# Mutating a minibinder against a BolA family transcriptional regulator

The surface this binder covers combines a helical face, the edge of a β-sheet and neighbouring loops. Charged side chains border a hydrophobic patch, with exposed backbone groups and several histidines nearby. The target is a BolA family transcriptional regulator from unclassified Alphaproteobacteria, and the sequence may represent one domain of it.

Target: MSLRERIISILTKELTPIYINVVDFSEKHRGHAGYGEKGESHFDVVVVSDRFSGKSRVERQKLVYGFLAEEMKTQIHALTLKTLTVEEADKRQLFQ

The binder is an 87-residue minibinder that meets this surface with two helices and the loop between them.

Starting design: DPRQDLLDLLDIWRIMLANQKANGVGYEDEPYAEANAQLADLIREALEEAGLTGSESAKEFIEFDENGEKTIDKALSLVDKLAKEFA

Structure prediction before any mutation:
């Protein structure tokens, strides 16, 4: 199981998102040759979940970092997050 | 608790910065620059939510964020100062 797939699995279990997109940014910009077989170190995550309702951006992002704490210590060198409720994603027209 | 949220985010950023340093990357190297900028923004938001922007270490951090030289060592130093003041 790739690290990207593991991140999706963890966040799906914890947040029951209606939308999740995880991009291995290193692969997208450098191909597999840039970091060889261990190039999975930078990820961009968009997650949409009503479990974020009533939480500030600080609280939401802290929550996500907490779910990924082990991966942050061992494999992830950089992680960027977009954490939205369903209402927020709808207003930004992410589904249209 | 806004103060605990700040401390927790500082710990998270420290881990990321330590990993970047161990791998020889610069603070502003892509794709790491965006992650560092997002964490700096979150720390500023957490300082505001906790009402701590007037403290000595918070003012130093804000100056770094707005006008400072962006290096991993400087960011780690500021993370440690903030954590020490508010822990």
């Amino acid at each position: 199981m790739s690290l990207r797939e593991r991140i999706i699995s963890i966040l799906t279990k914890e947040l029951t998102p209606i939308y999740i997109n995880v991009v291995d940014f290193s692969e997208k910009h450098r191909g597999h040759a840039g970091y060889g077989e261990k190039g999975e170190s930078h990820f961009d995550v968009v997650v949409v979940s009503d479990r974020f309702s009533g939480k500030s951006r600080v609280e939401r992002q802290k929550l996500v970092y907490g779910f990924l704490a082990e991966e942050m210590k061992t494999q992830i060198h950089a992680l960027t997050l977009k954490t939205l409720t369903v209402e927020e994603a709808d207003k930004r027209q992410l589904f249209q | 608790d806004p103060r605990q949220d700040l401390l927790d985010l500082l710990d998270i950023w420290r881990i990321m910065l330590a990993n970047q340093k161990a791998n020889g990357v610069g603070y502003e190297d892509e794709p790491y620059a965006e992650a560092n900028a997002q964490l700096a923004d979150l720390i500023r938001e957490a300082l505001e939510e906790a009402g701590l922007t007037g403290s000595e270490s918070a003012k130093e951090f804000i100056e770094f964020d707005e006008n400072g030289e962006k290096t991993i060592d400087k960011a780690l130093s500021l993370v440690d100062k903030l954590a020490k003041e508010f822990a």

All structures and outcomes here come from computed models of the complex, not from measurements. Each mutant is made from the running best, initially the starting design, and compared with it. Mutations always refer to the binder.

## p.Asp41Tyr

With p.Asp41Tyr, predicted affinity decreases. Asp41, in the binder's second helix, forms a salt bridge with target Arg57. Tyrosine lies against that arginine but cannot pair with its charge, which may explain the loss. Binder Asn19 also loses its hydrogen bond to the backbone of target Ile76. The mutation is dropped.

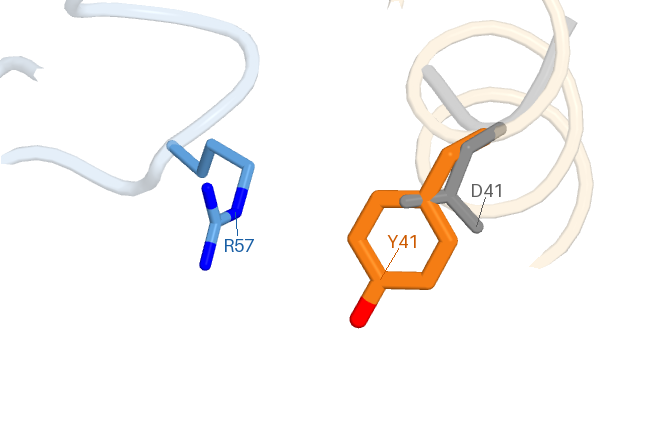
The p.Asp41Tyr site beside target Arg57, with the old side chain gray, the new one orange and target residues blue. Each close-up shows one of several predicted models, with close polar atoms joined by dashes; the text follows the consensus of the predictions, so the two can differ.

## p.Asp5Glu and p.Leu9Ile

Combining p.Asp5Glu and p.Leu9Ile makes predicted binding weaker. In the binder's first helix, Glu5 keeps the salt bridge to target Lys62, but now touches the like-charged target Glu59, already close to the old aspartate. Binder Ile9 retains target Lys62 while trading Tyr65 for Val58. Either charge repulsion or the lost aromatic contact could be responsible, and neither mutation is kept.

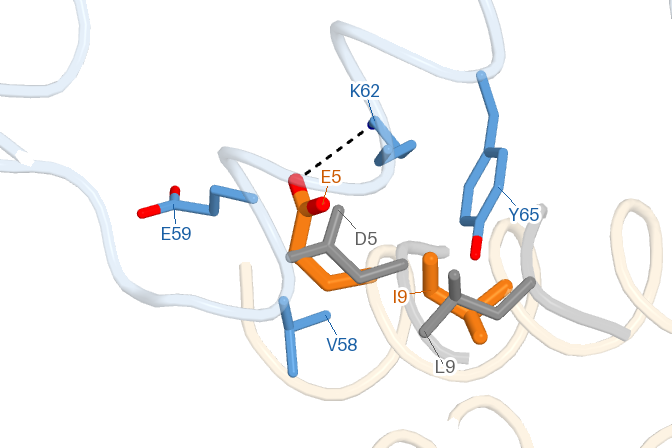
The p.Asp5Glu and p.Leu9Ile sites with target Val58, Glu59, Lys62 and Tyr65.

## p.Glu30Met and p.Tyr32Ile

The loop mutations p.Glu30Met and p.Tyr32Ile leave computed binding about the same. Binder Glu30 has no stable partner, and methionine only grazes target His32. At binder position 32, isoleucine keeps target His77 and exchanges Ala78 for His42. Elsewhere, binder Met16 gains target His77 while binder Glu34 loses target Thr80. These shifts may cancel out, and the starting design remains the running best.

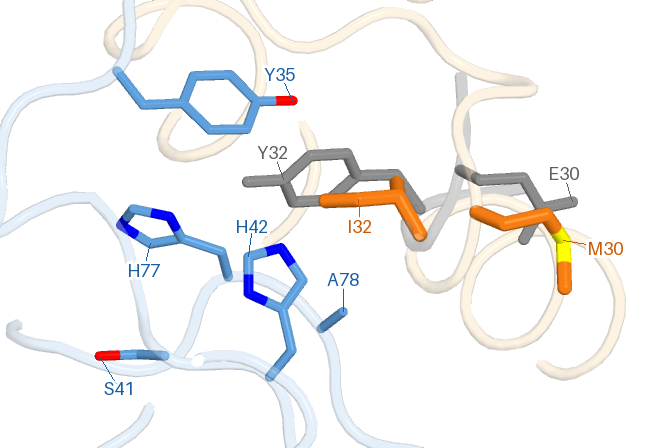
The p.Tyr32Ile and p.Glu30Met sites with target Tyr35, Ser41, His42, His77 and Ala78.

## p.Met16Trp and p.Glu49Tyr

The pair p.Met16Trp and p.Glu49Tyr gives a predicted loss. Met16, in the binder's first helix, rests against target Met72 and Ala78, whereas tryptophan meets Tyr65, Met72 and Leu79. Nearby, binder Asn19 loses its hydrogen bonds to the target backbone, suggesting that the bulky ring displaces its neighbours. In the second helix, tyrosine gives up the light contact that binder Glu49 makes with target Ser56 and Val58. The effects cannot be separated, and both mutations are discarded.

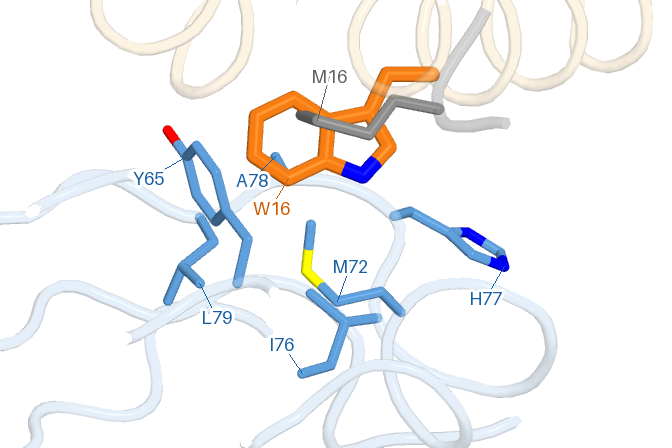
The p.Met16Trp site among target Tyr65, Met72, Ala78 and Leu79.

## p.Pro31Leu

Predicted affinity increases with p.Pro31Leu. Proline in the binder's loop contacts target Phe25 and His42, and leucine keeps these while reaching His29 and Tyr35. A longer hydrophobic side chain plausibly fills this cluster of rings better. The gain comes even though binder Asn19 loses its hydrogen bonds to the target backbone and binder Asp41 its salt bridge to target Arg57. This mutant becomes the running best.

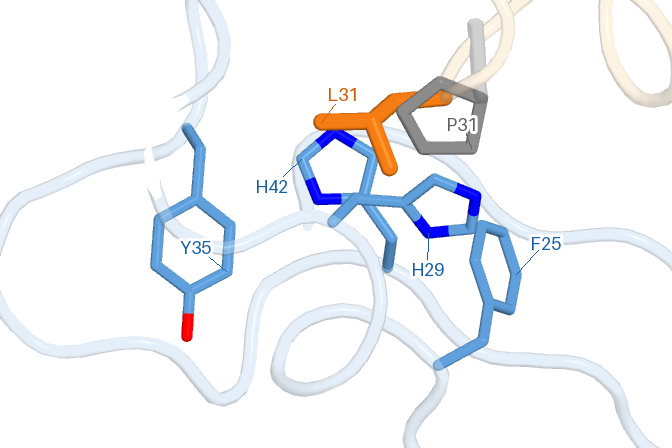
The p.Pro31Leu site with target Phe25, His29, Tyr35 and His42.

## p.Asn23Leu and p.Glu34Leu

Computed binding goes down with p.Asn23Leu and p.Glu34Leu. In the first helix, binder Leu23 sits against target His77, which asparagine only brushes in the running best. In the second, binder Leu34 largely gives up glutamate's contact with target Thr80. Both partners are polar and may suit leucine poorly, though either mutation could account for the result. Neither is carried forward.

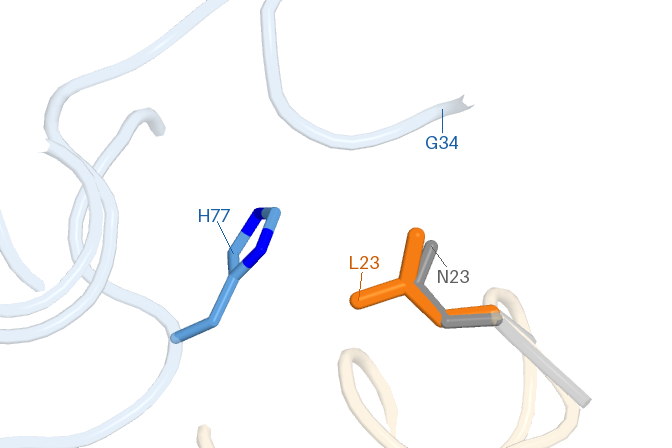
The p.Asn23Leu site near target Gly34 and His77.

## p.Ala46Met

The mutation p.Ala46Met causes a large predicted loss. Both alanine and methionine at this second-helix position touch target Val58, so the extra length finds no new partner. Binder Glu49 loses target Ser56 and Val58, and binder Glu45 fits less closely against target Arg57. Methionine may crowd this end of the helix, at a cost that polar contacts gained elsewhere do not repay. Alanine stays.

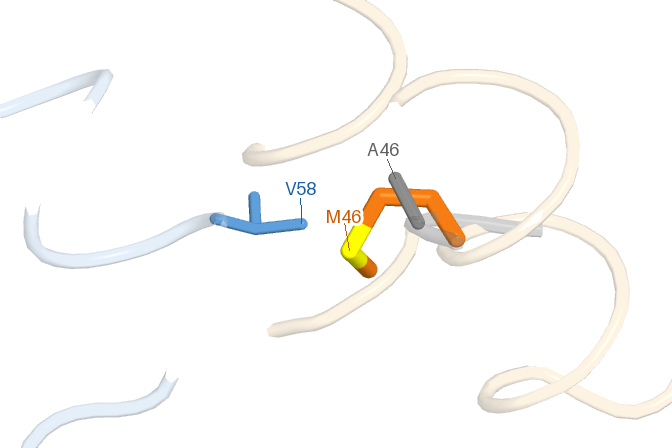
The p.Ala46Met site facing target Val58.

## p.Tyr32Ile and p.Leu42Gln

Predicted binding is much weaker when p.Tyr32Ile accompanies p.Leu42Gln. In the loop, binder Ile32 keeps target His42 but loses His77 and Ala78. In the second helix, binder Leu42 spans target Arg57, Val58 and Gln61, while glutamine retains only Gln61. Reduced packing at both sites probably contributes. The earlier neutral mutant containing p.Tyr32Ile has a different loop sequence, so it does not clear that mutation here. Both are dropped.

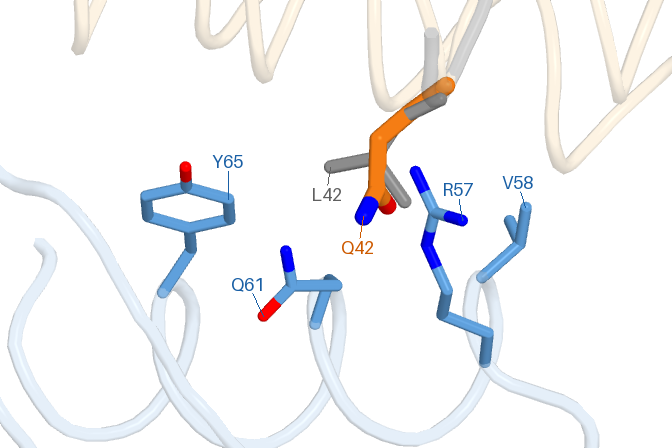
The p.Leu42Gln site with target Arg57, Val58, Gln61 and Tyr65.

## p.Gln38Arg and p.Glu49Asp

With p.Gln38Arg and p.Glu49Asp, both in the second helix, predicted affinity decreases sharply. Binder Gln38 hydrogen-bonds to the backbone of Leu81 in a target strand. Arginine loses this bond, lies against target Thr80 and brings its positive charge near target Lys82. The shorter binder Asp49 loses glutamate's hydrogen bond to target Ser56 and scarcely reaches Val58. Either change could be costly, and the running best is unchanged.

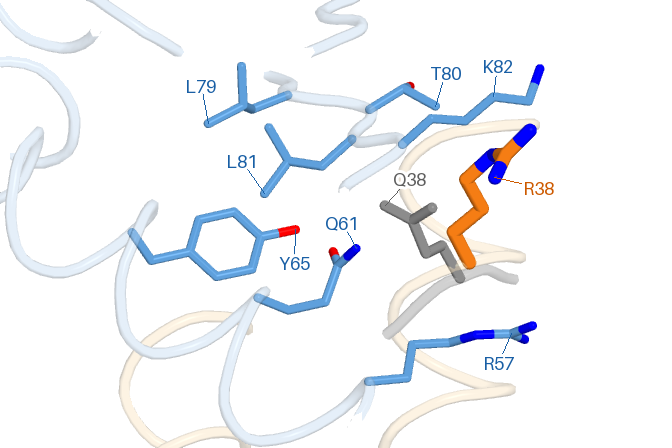
The p.Gln38Arg site with target residues including Thr80, Leu81 and Lys82.

## p.Leu42Asn

On its own, p.Leu42Asn sends computed binding far down. Asparagine forms hydrogen bonds with target Arg57 and Gln61, but loses leucine's packing against Arg57 and Val58. This site appears to need nonpolar bulk: burying an amide means stripping away its water, and new hydrogen bonds do not always cover that cost. Leucine is retained.

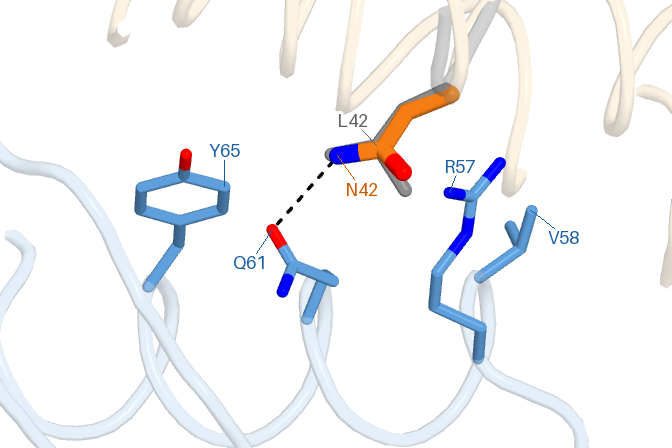
The p.Leu42Asn site among target Arg57, Val58, Gln61 and Tyr65.

## p.Leu31Val and p.Glu45Arg

Together, p.Leu31Val and p.Glu45Arg produce a large predicted loss. The smaller valine in the binder's loop holds target His29 and His42 but no longer reaches Phe25 or Tyr35. In the second helix, binder Arg45 touches target Val58, but replaces a salt bridge to target Arg57 with a close pair of positive charges. Lost packing and repulsion are both plausible causes, and neither mutation is kept.

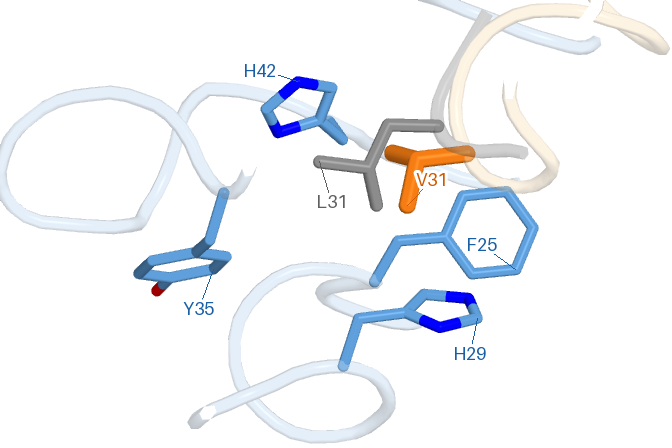
The p.Leu31Val site with target Phe25, His29, Tyr35 and His42.

## p.Ile12Tyr and p.Glu30Ser

Predicted affinity is essentially unchanged by p.Ile12Tyr and p.Glu30Ser. In the first helix, binder Tyr12 contacts target Tyr65, as isoleucine does. In the loop, serine keeps only a trace of glutamate's contact with target His29, while binder Asn23 gains a hydrogen bond to target His77. The pair seems tolerated but is not carried forward.

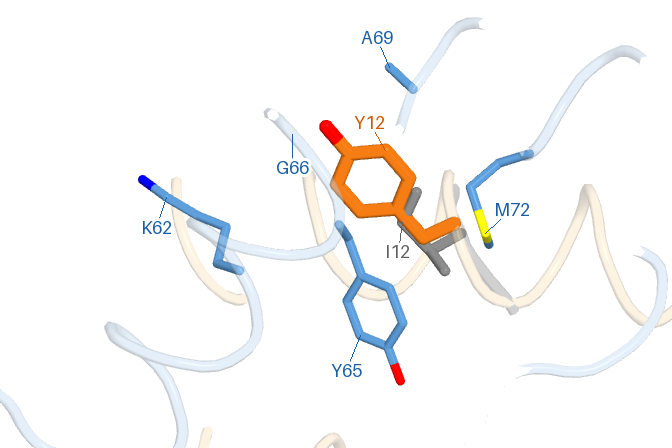
The p.Ile12Tyr site near target Lys62, Tyr65, Gly66, Ala69 and Met72.

## p.Glu30Gln and p.Leu39Val

The mutant with p.Glu30Gln and p.Leu39Val has much weaker predicted binding. Binder Gln30 loses contact with target His29, and shortening Leu39 in the binder's second helix leaves little contact with target Tyr65. Binder Leu9, Met16 and Ala46 also lose target Tyr65, Ala78 and Val58, respectively. This suggests a general loosening of the hydrophobic centre, though neither mutation is tested alone. Both are set aside.

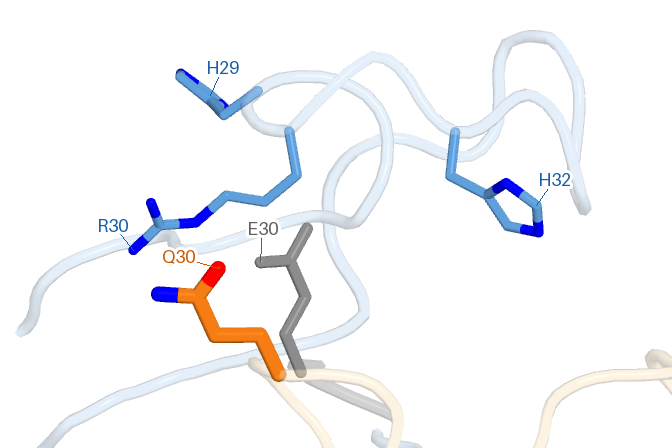
The p.Glu30Gln site beside target His29, Arg30 and His32.

## p.Gln38Val

Computed binding goes down steeply with p.Gln38Val. Valine cannot make glutamine's hydrogen bond to the backbone of target Leu81, and it only skims target Arg57 and Thr80. Binder Leu9 also loses target Tyr65. As the sole mutation, it suggests that glutamine's reach and amide group matter here. Glutamine stays.

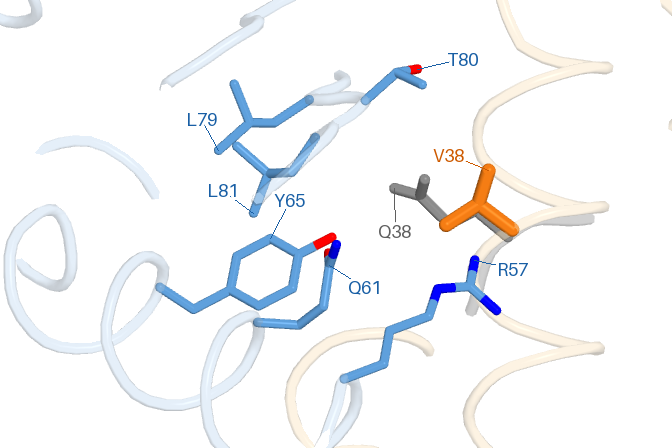
The p.Gln38Val site with target residues including Arg57, Thr80 and Leu81.

## p.Ala35Asn

Introducing p.Ala35Asn in the second helix gives a predicted loss. Alanine sits lightly over target Ala78, Leu79 and Thr80. Asparagine presses against Ala78 and hydrogen-bonds to the Leu79 backbone, but binder Met16 loses target Ala78 and binder Leu39 loses target Tyr65. The larger residue may gain its bond at the expense of neighbouring packing, and it is not kept.

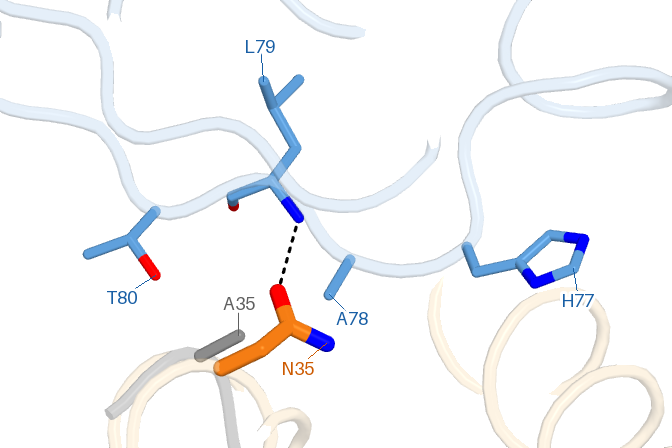
The p.Ala35Asn site over target His77, Ala78, Leu79 and Thr80.

## p.Asp5Asn and p.Asn19Lys

With p.Asp5Asn and p.Asn19Lys in the first helix, predicted binding is stronger. Binder Asn5 still touches target Val58 and Lys62, exchanges the Lys62 salt bridge for a hydrogen bond, and removes a negative charge near target Glu59. Binder Lys19 keeps asparagine's contact with target His77 and adds hydrogen bonds to the backbone of target Met72, Thr74 and Ile76. Binder Asn23 also gains a hydrogen bond to target His77.

Lysine's amino group plausibly suits the carbonyls exposed where a target helix ends, and reduced repulsion may help too, but their shares are unknown. Both mutations join p.Pro31Leu in the running best.

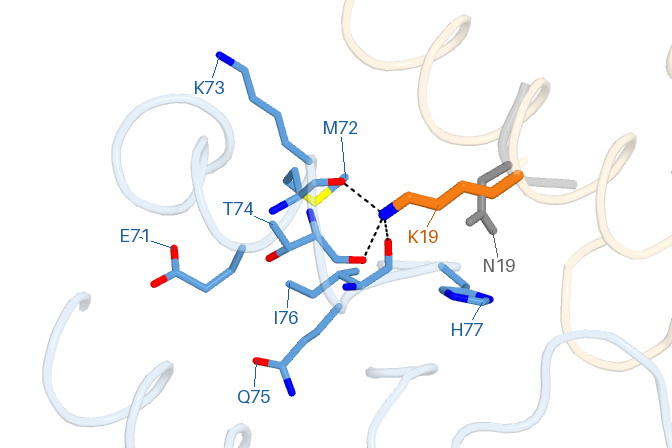
The p.Asn19Lys site with target residues including Met72, Thr74, Ile76 and His77.

## p.Gln38Thr

Predicted affinity decreases with p.Gln38Thr. Threonine loses the hydrogen bond to the backbone of target Leu81 and makes only glancing contact with target Arg57 and Thr80. Although polar, it is probably too short to stand in for glutamine. The mutation is dropped.

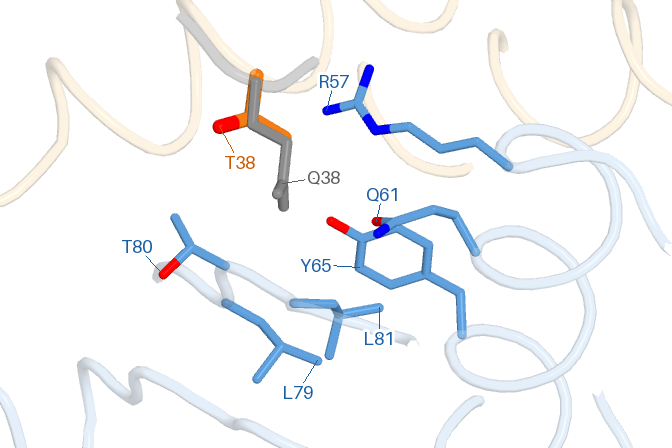
The p.Gln38Thr site with target residues including Arg57, Thr80 and Leu81.

## The final design: p.Asp5Asn, p.Asn19Lys and p.Pro31Leu

The best design overall carries p.Asp5Asn, p.Asn19Lys and p.Pro31Leu. Its predicted binding is much stronger than that of the starting design, and its interface is modelled with confidence.

Final design: DPRQNLLDLLDIWRIMLAKQKANGVGYEDELYAEANAQLADLIREALEEAGLTGSESAKEFIEFDENGEKTIDKALSLVDKLAKEFA

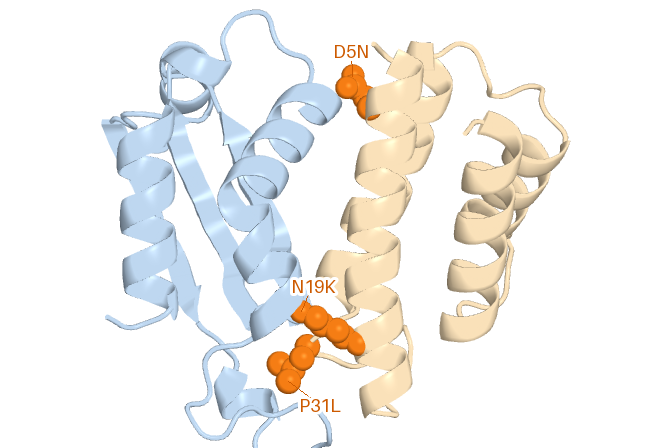
The whole final complex, with the target pale blue, the binder pale orange and side chains that differ from the start as orange spheres.

## What this target wants from a binder

The predictions favor a closely fitted hydrophobic centre. Binder Leu9, Ile12 and Leu39 meet target Tyr65, binder Met16 covers target Met72 and Ala78, and binder Leu42 lies against target Arg57, Val58 and Gln61. In the loop, they favor leucine at binder position 31, long enough to reach across target Phe25, His29 and His42.

Around this centre, the models favor polar side chains that reach the target backbone: glutamine at binder position 38 for target Leu81, and lysine at 19 for target Met72, Thr74 and Ile76. Support for that lysine is shared with a neutral asparagine at binder position 5. Binder Glu45 and Glu49 appear suited to target Arg57 and Ser56, respectively, although that evidence also comes from paired mutations.

The predictions argue against an amide at binder position 42, short branched residues at 38, tyrosine at 41, and enlarging the alanines at 35 and 46. Less directly, they discourage positive charges beside target Arg57 and Lys82. They also caution against gaining a hydrogen bond by sacrificing existing hydrophobic packing.